# Shaping a nanobody against a bacterial mRNA interferase

Our target was a bacterial mRNA interferase, a type of enzyme that cleaves messenger RNA. The site ran across a largely hydrophobic strand, with loops on one side and a helix bearing acidic residues on the other. Every structure and every verdict on binding here came from a computed prediction of the interface, not a measurement.

The target sequence: MMRRGDIHAVDLDPGRGSEANKRRPAIIVSNDAANATAARLGRGVLTVVPVTSNIDRVYPFQVLLPAAVTGLARDSKAQAEQVRSIAVERVGERLGVVPNAIMLEVADALRLHLGL

The starting nanobody: EVQLVESGGGLVQAGGSLRLSCVASGITYSIFSMAWYRQPPGNERDWVATIYTRATLYADSVKGRFTVSRDNAKNTLYLQMNSLEPEDTATYYCWDATENIWGQGTLVTVSS

Predicted complex (target, then binder):
Amino acid sequence: MMRRGDIHAVDLDPGRGSEANKRRPAIIVSNDAANATAARLGRGVLTVVPVTSNIDRVYPFQVLLPAAVTGLARDSKAQAEQVRSIAVERVGERLGVVPNAIMLEVADALRLHLGL
Amino acid sequence: EVQLVESGGGLVQAGGSLRLSCVASGITYSIFSMAWYRQPPGNERDWVATIYTRATLYADSVKGRFTVSRDNAKNTLYLQMNSLEPEDTATYYCWDATENIWGQGTLVTVSS
């Protein structure tokens, strides 16, 4: 089941320039009604926030994701500035989950980056 | 230039308590995430806790025993460590994730 806050492997290729690319972890941030419909139909789009294990700098529009509380293999960060729509067919296996408390931080990061 | 300086480490008996401080200098903060990490002797650096805008999260191994707090007026992050165990022996580092700055660390030794 693909639910808001779940971390899935996602195919982000092709990307250009500074865009996140390759197959990597991403947080599902779209609402669960939409997620359930896309999953049931096997088509449509989800909205995701890519994740990287490069935590050398965590900007205000990014959120630290400790491995110990997410199930990721390494401490990572959510890159809200890389938020994107992706076809449901690109979503692979579930890798972990973002705790609700951290999902509030992800929402704030999206709000900050998007000027909302 | 931003610097982080940890203090408060030392030798303590198992079951005891210590309070670590991390003082930031050279910056004016608005909002950022800071974390405590620790490096046991001969091992890799382990995540201990992160203070976020709305919450503080802890590693399972320290949950209930350690508490993070912040005094923004003093630019100081605290780690209150209670019920210390020998396995808590490590050099403790604070980390400013926004600027990617680490302190030099403070050694905590817990004897049995």

Each design was made from the best sequence so far, which I'll call the parent sequence.

## CDR2 on the strand and helix, CDR3 on the loop

The first design combined p.Tyr52Trp + p.Arg54Tyr + p.Leu57Tyr in the binder's CDR2. Tyr52 had lain against target Val63, Leu64, Ile102 and Glu105, hydrogen bonding to the Leu64 backbone. Arg54 had formed a salt bridge with target Asp108, and Leu57 had touched target Val69, Pro99 and Ile102. The result was a large predicted loss. The binder could no longer be placed reliably. Crowding and lost polar bonds were plausible causes, but no single replacement could be blamed.

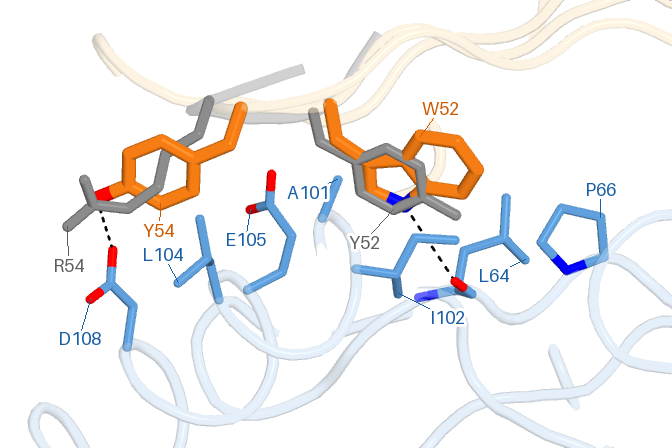
The replacements p.Tyr52Trp + p.Arg54Tyr near target Leu64, Glu105 and Asp108, with old side chains gray, new ones orange and target residues blue. Dashes in these pictures mark polar contacts in a single prediction; the text goes by what most predictions agree on, which may be fewer bonds.

Next came p.Thr50Ile, at a CDR2 residue resting on target Leu64. It was predicted to be neutral and was not kept. Isoleucine also reached target Pro66, but the framework may have paid for that: binder Tyr37 lost its hydrogen bond to target Asp75, and binder Trp47 left target Ala68 and Val69.

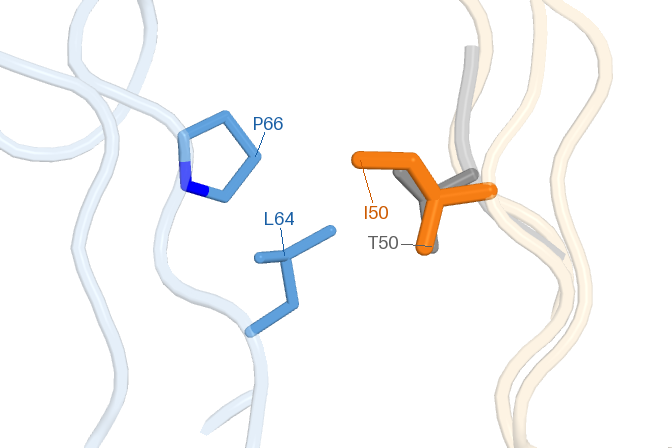
The replacement p.Thr50Ile beside target Leu64 and Pro66.

Over in CDR3, p.Glu99Arg reversed the charge of a residue that formed a salt bridge with target Arg57. This was predicted to be beneficial, and the design became the parent sequence. The arginine found no lasting partner, so the contacts did not explain the gain, though they suggested that the bridge was dispensable.

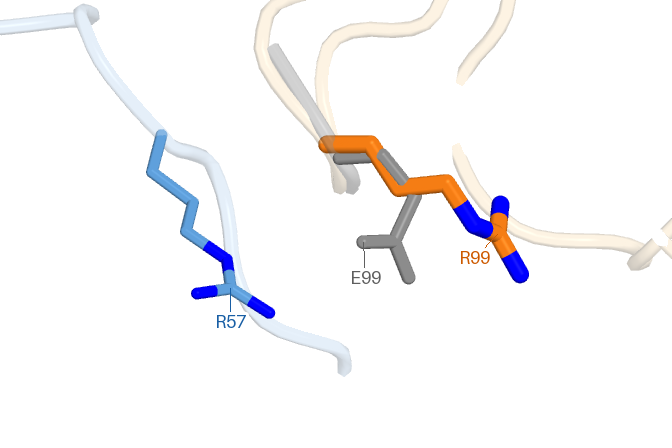
The replacement p.Glu99Arg with target Arg57.

With p.Tyr52Asn, a small amide replaced the binder ring that spanned the target's strand and helix. The prediction was a loss. The binder adopted a different pose, with Asn52 touching target Leu104 and hydrogen bonding to Asp108. Asparagine was probably too short to do the tyrosine's job.

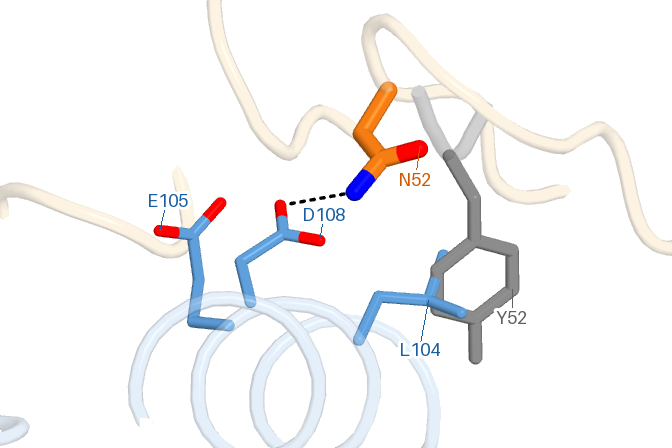
The replacement p.Tyr52Asn near target Leu104, Glu105 and Asp108, with the old binder laid onto the new pose.

Next door, p.Thr53Trp removed a threonine that hydrogen bonded to target Glu105 through backbone and side chain. It was predicted to be strongly deleterious. Tryptophan kept only the backbone bond, although its neighbours gained contacts with the helix. Its bulk may have strained the CDR2 turn, but the contacts alone did not account for so large a loss.

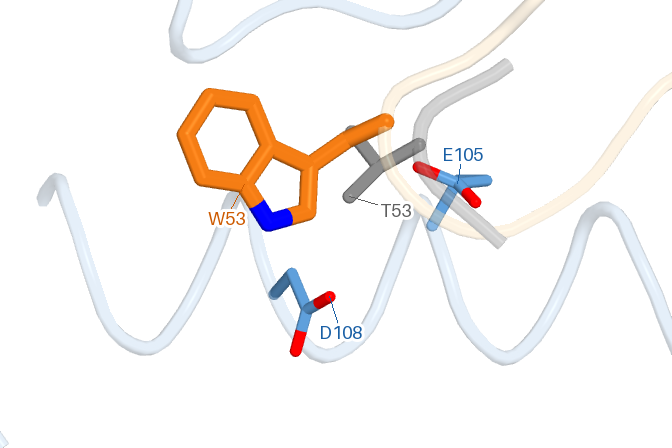
The replacement p.Thr53Trp beside target Glu105 and Asp108.

Back in CDR3, p.Thr98Glu changed a residue whose backbone bonded to target Arg57 and whose hydroxyl bonded to the backbone of target Val58. A predicted gain followed, and the replacement was carried forward. Glutamate kept the Arg57 bond and traded the other for packing against target Pro60. Its longer reach may have suited this loop.

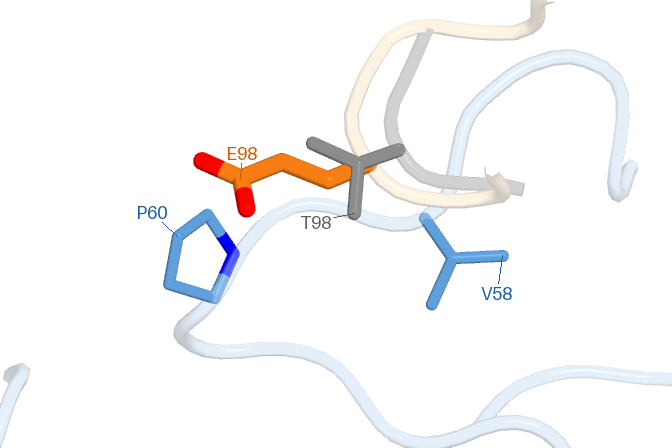
The replacement p.Thr98Glu with target Val58 and Pro60.

The following design was p.Tyr52Ile + p.Arg54Leu + p.Tyr58Met. Binder Tyr52 had bonded to the target's Leu64 backbone, Arg54 had paired with target Asp108, and Tyr58 had only grazed target Val69. Together, the replacements brought a large predicted loss, and no dependable binding arrangement emerged. Hydrophobic side chains could not supply those polar bonds, a likely reason, though the individual effects were not separated.

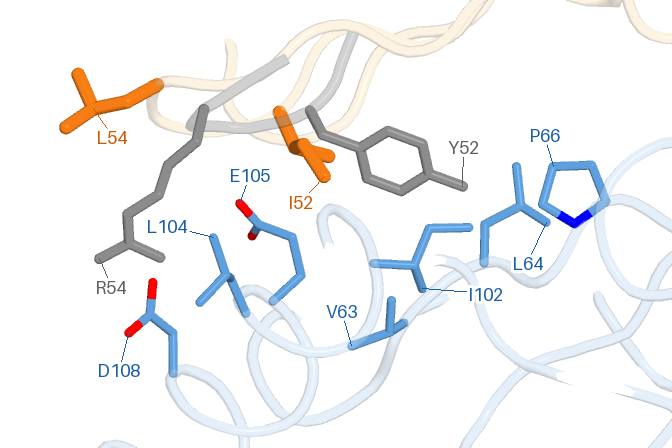
The replacements p.Tyr52Ile + p.Arg54Leu among target Leu64, Ile102, Glu105 and Asp108.

## The CDR1 rim and the patch around target Ile102

In CDR1, p.Ile31Asp altered a residue with no consistent contact with the target. It was predicted to be beneficial and joined the parent sequence. Aspartate made no such contact either. Perhaps a charge suited this position better than a greasy side chain, but the interface offered no direct explanation.

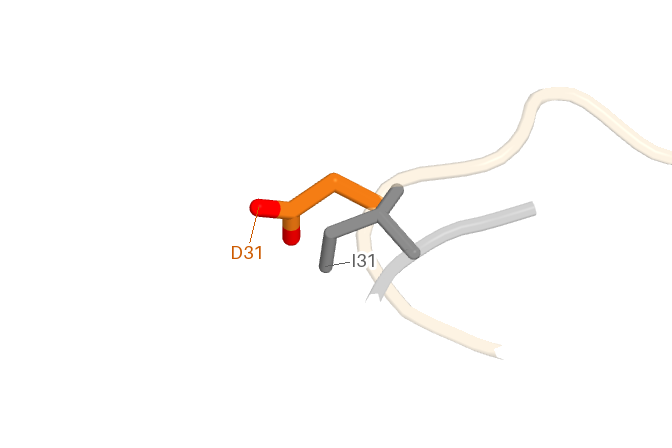
The replacement p.Ile31Asp, with no target residue close enough to draw.

Nearby, p.Ser33Thr added a methyl group to another residue without a regular target partner. This one came out neutral in the prediction, so the parent sequence kept serine. Threonine also stayed clear of the target, while hydrogen bonding to target Glu105 shifted from binder Thr53 to Ala55, possibly an even exchange.

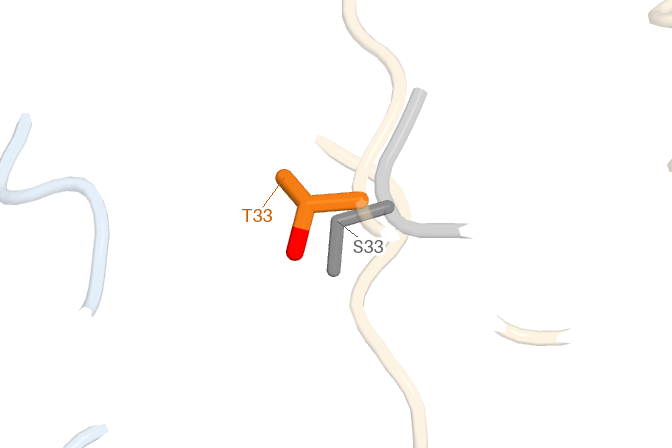
The replacement p.Ser33Thr, with no target residue within drawing range.

Then p.Leu57Ile moved the branch point of a CDR2 side chain lying against target Pro99 and Ile102. There was neither a predicted gain nor a loss, and leucine stayed. Isoleucine touched target Val69 and Ile102, apparently swapping one hydrophobic contact for a comparable one.

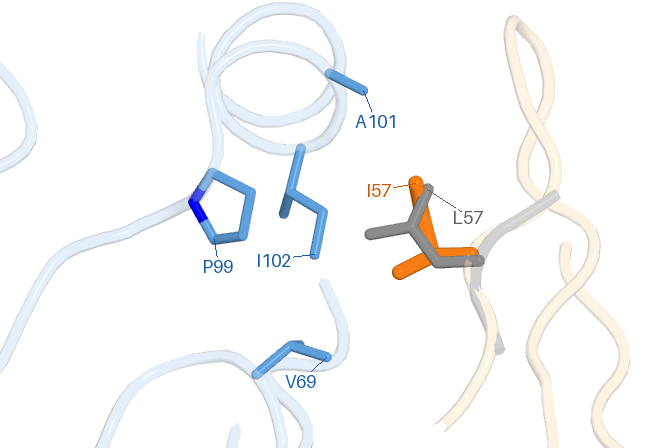
The replacement p.Leu57Ile among target Val69, Pro99 and Ile102.

At the same position, p.Leu57Phe put a ring where leucine had met target Pro99 and Ile102. The predicted loss was large. Phenylalanine retained those partners and added target Ala101, so more contact did not mean a better design. The rigid ring may have been too bulky for this patch.

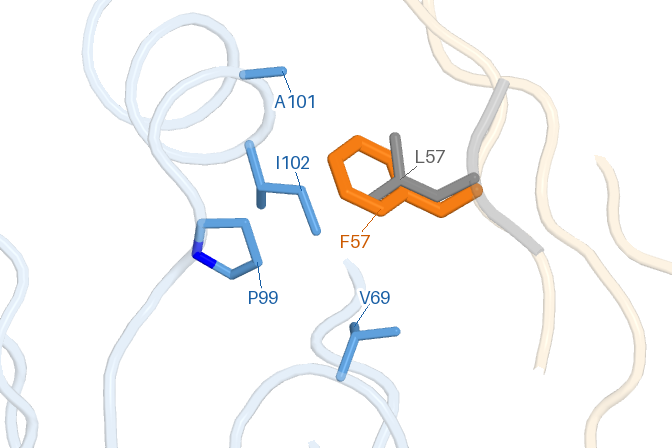
The replacement p.Leu57Phe among target Pro99, Ala101 and Ile102.

Another design joined p.Ser33Thr + p.Leu57Ile + p.Arg99Lys. Binder Ser33 had lacked a stable partner, Leu57 had rested on target Pro99 and Ile102, and Arg99 had merely brushed target Arg57. The combination was predicted to be beneficial, and all three were carried forward. Ile57 met target Val69 and Ile102, while Thr33 and Lys99 made no persistent contacts. Elsewhere, binder Phe32 settled onto target Val58 and Tyr59, Tyr52 regained packing on target Leu64, and Thr53 released target Glu105. The first two replacements had each been neutral alone, so the gain could have come from the lysine or from their working together.

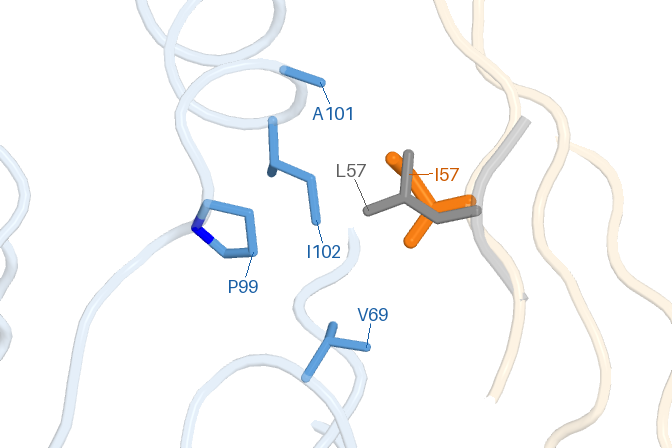
The replacement p.Leu57Ile in the combined design, near target Val69, Pro99 and Ile102.

## Across the helix, strand and loop

In CDR2, p.Ala55Lys lengthened a residue whose backbone now hydrogen bonded to target Glu105. It was predicted to be deleterious. Lysine only skimmed target Ala101 and Glu105, and the bond disappeared. A positive charge beside a glutamate can look attractive, but a small residue probably let the backbone approach more closely.

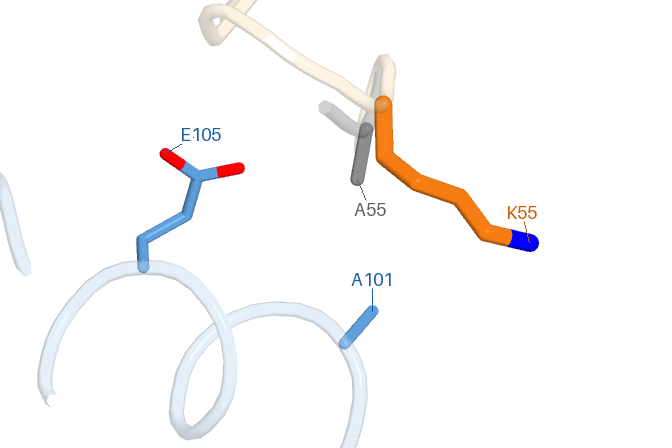
The replacement p.Ala55Lys beside target Ala101 and Glu105.

The design p.Thr50Val + p.Tyr52Trp + p.Glu98Met involved both CDR2 and CDR3. Thr50 had touched target Leu64, Tyr52 had bridged strand and helix, and Glu98 had leaned on target Pro60. This set was predicted to be strongly deleterious. The new residues kept most of those contacts, with Trp52 reaching target Pro66 instead of Val63. However, binder Tyr37 lost target Asp75, and Trp47 lost target Ala68 and Val69. Those same framework losses had been tolerated with p.Thr50Ile, so I would suspect the larger ring, though it was never tested alone.

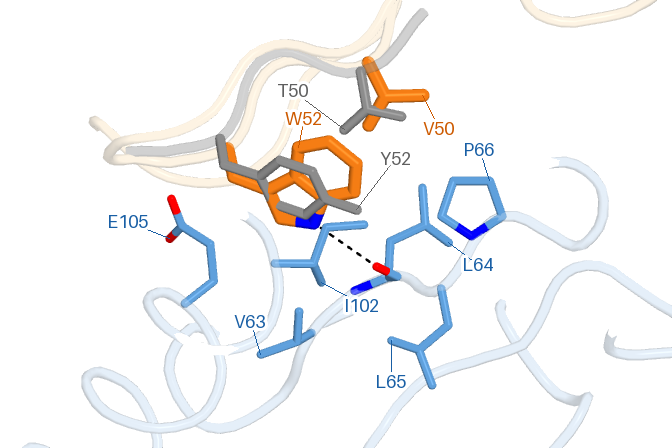
The replacements p.Thr50Val + p.Tyr52Trp near target Val63, Leu64, Pro66 and Ile102.

With p.Ile57Val, the binder side chain on target Val69 and Ile102 became one carbon smaller. The predicted effect was neutral, and the parent sequence stood. Valine reached the same partners, suggesting that a compact aliphatic group was enough.

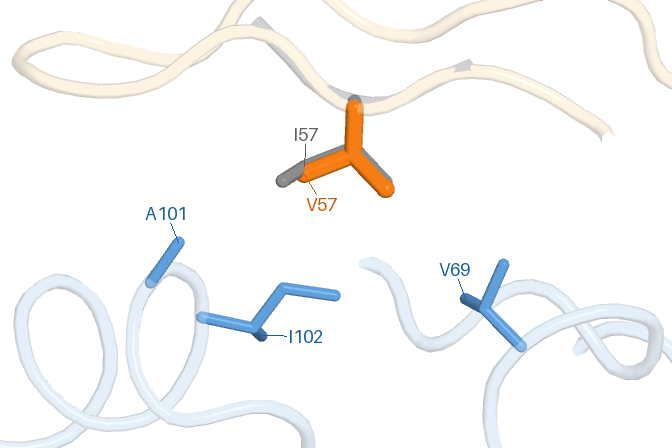
The replacement p.Ile57Val with target Val69, Ala101 and Ile102.

In CDR3, p.Ala97Arg replaced an alanine that nestled against target Val58 and bonded to it backbone to backbone. A large predicted loss resulted. Arginine still touched Val58, but its side chain now bonded to the target backbone at Val58 and Gln62. The main-chain pairing vanished, and binder Phe32 lost target Val58, Tyr59 and Pro60. The long side chain had probably disrupted a close fit.

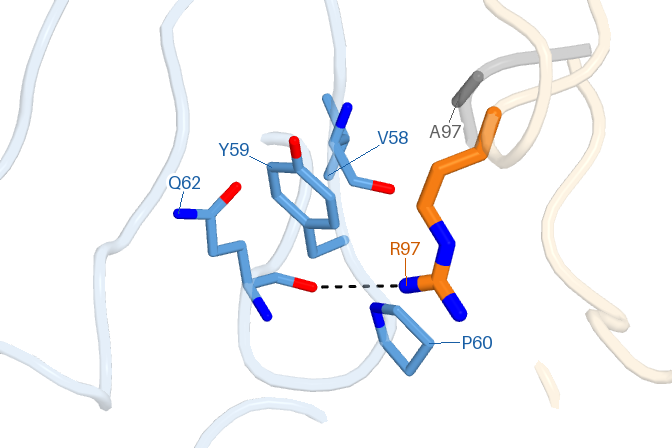
The replacement p.Ala97Arg among target Val58, Tyr59, Pro60 and Gln62.

The replacement p.Thr50Ser took a methyl group from the binder residue on target Leu64. It was predicted to be neutral and was not adopted. Serine made only glancing contact with target Leu64 and Pro66. Since isoleucine had also been neutral, packing here seemed to matter little.

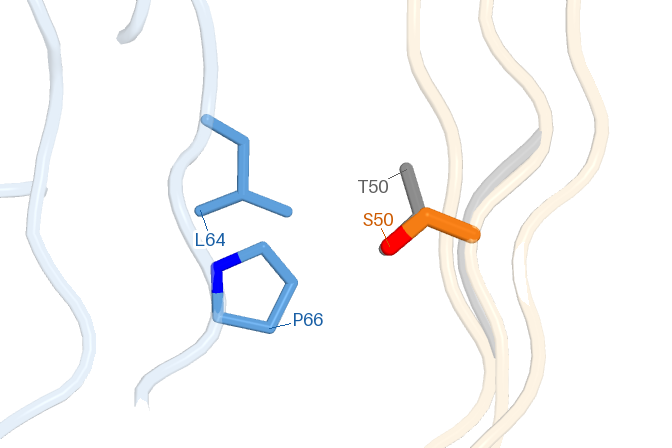
The replacement p.Thr50Ser beside target Leu64 and Pro66.

## The whole interface

The best design carried p.Ile31Asp + p.Ser33Thr + p.Leu57Ile + p.Thr98Glu + p.Glu99Lys. It showed a large predicted gain over the start, with a confidently modelled interface.

Its sequence: EVQLVESGGGLVQAGGSLRLSCVASGITYSDFTMAWYRQPPGNERDWVATIYTRATIYADSVKGRFTVSRDNAKNTLYLQMNSLEPEDTATYYCWDAEKNIWGQGTLVTVSS

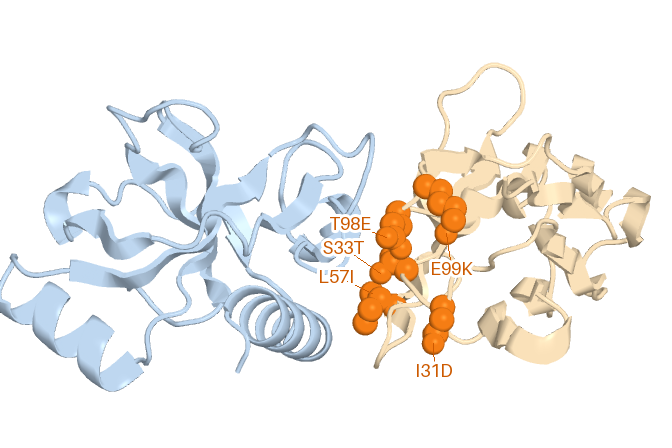
The final complex, with the target pale blue, the binder pale orange and side chains that differ from the start as orange spheres.

So what did this target want? In CDR2, the predictions favored Tyr52 spanning strand and helix while bonding to the target's Leu64 backbone. They also favored designs keeping Arg54 opposite target Asp108, although that arginine was never replaced alone. Binder position 57 suited an aliphatic side chain against target Ile102, and alanines at 55 and 97 suited backbone bonds to target Glu105 and Val58.

Binder Phe32, Trp47 and Trp95 supplied aromatic packing, and Tyr37 and Asn100 supplied hydrogen bonds, though none was varied. At the binder's rim, the predictions preferred aspartate at 31, glutamate at 98 and a basic residue at 99, while position 50 was tolerant. They argued against giving up Tyr52, against large rings at 53 or 57, and against long basic side chains at 55 or 97, where the binder's backbone lay close to the target.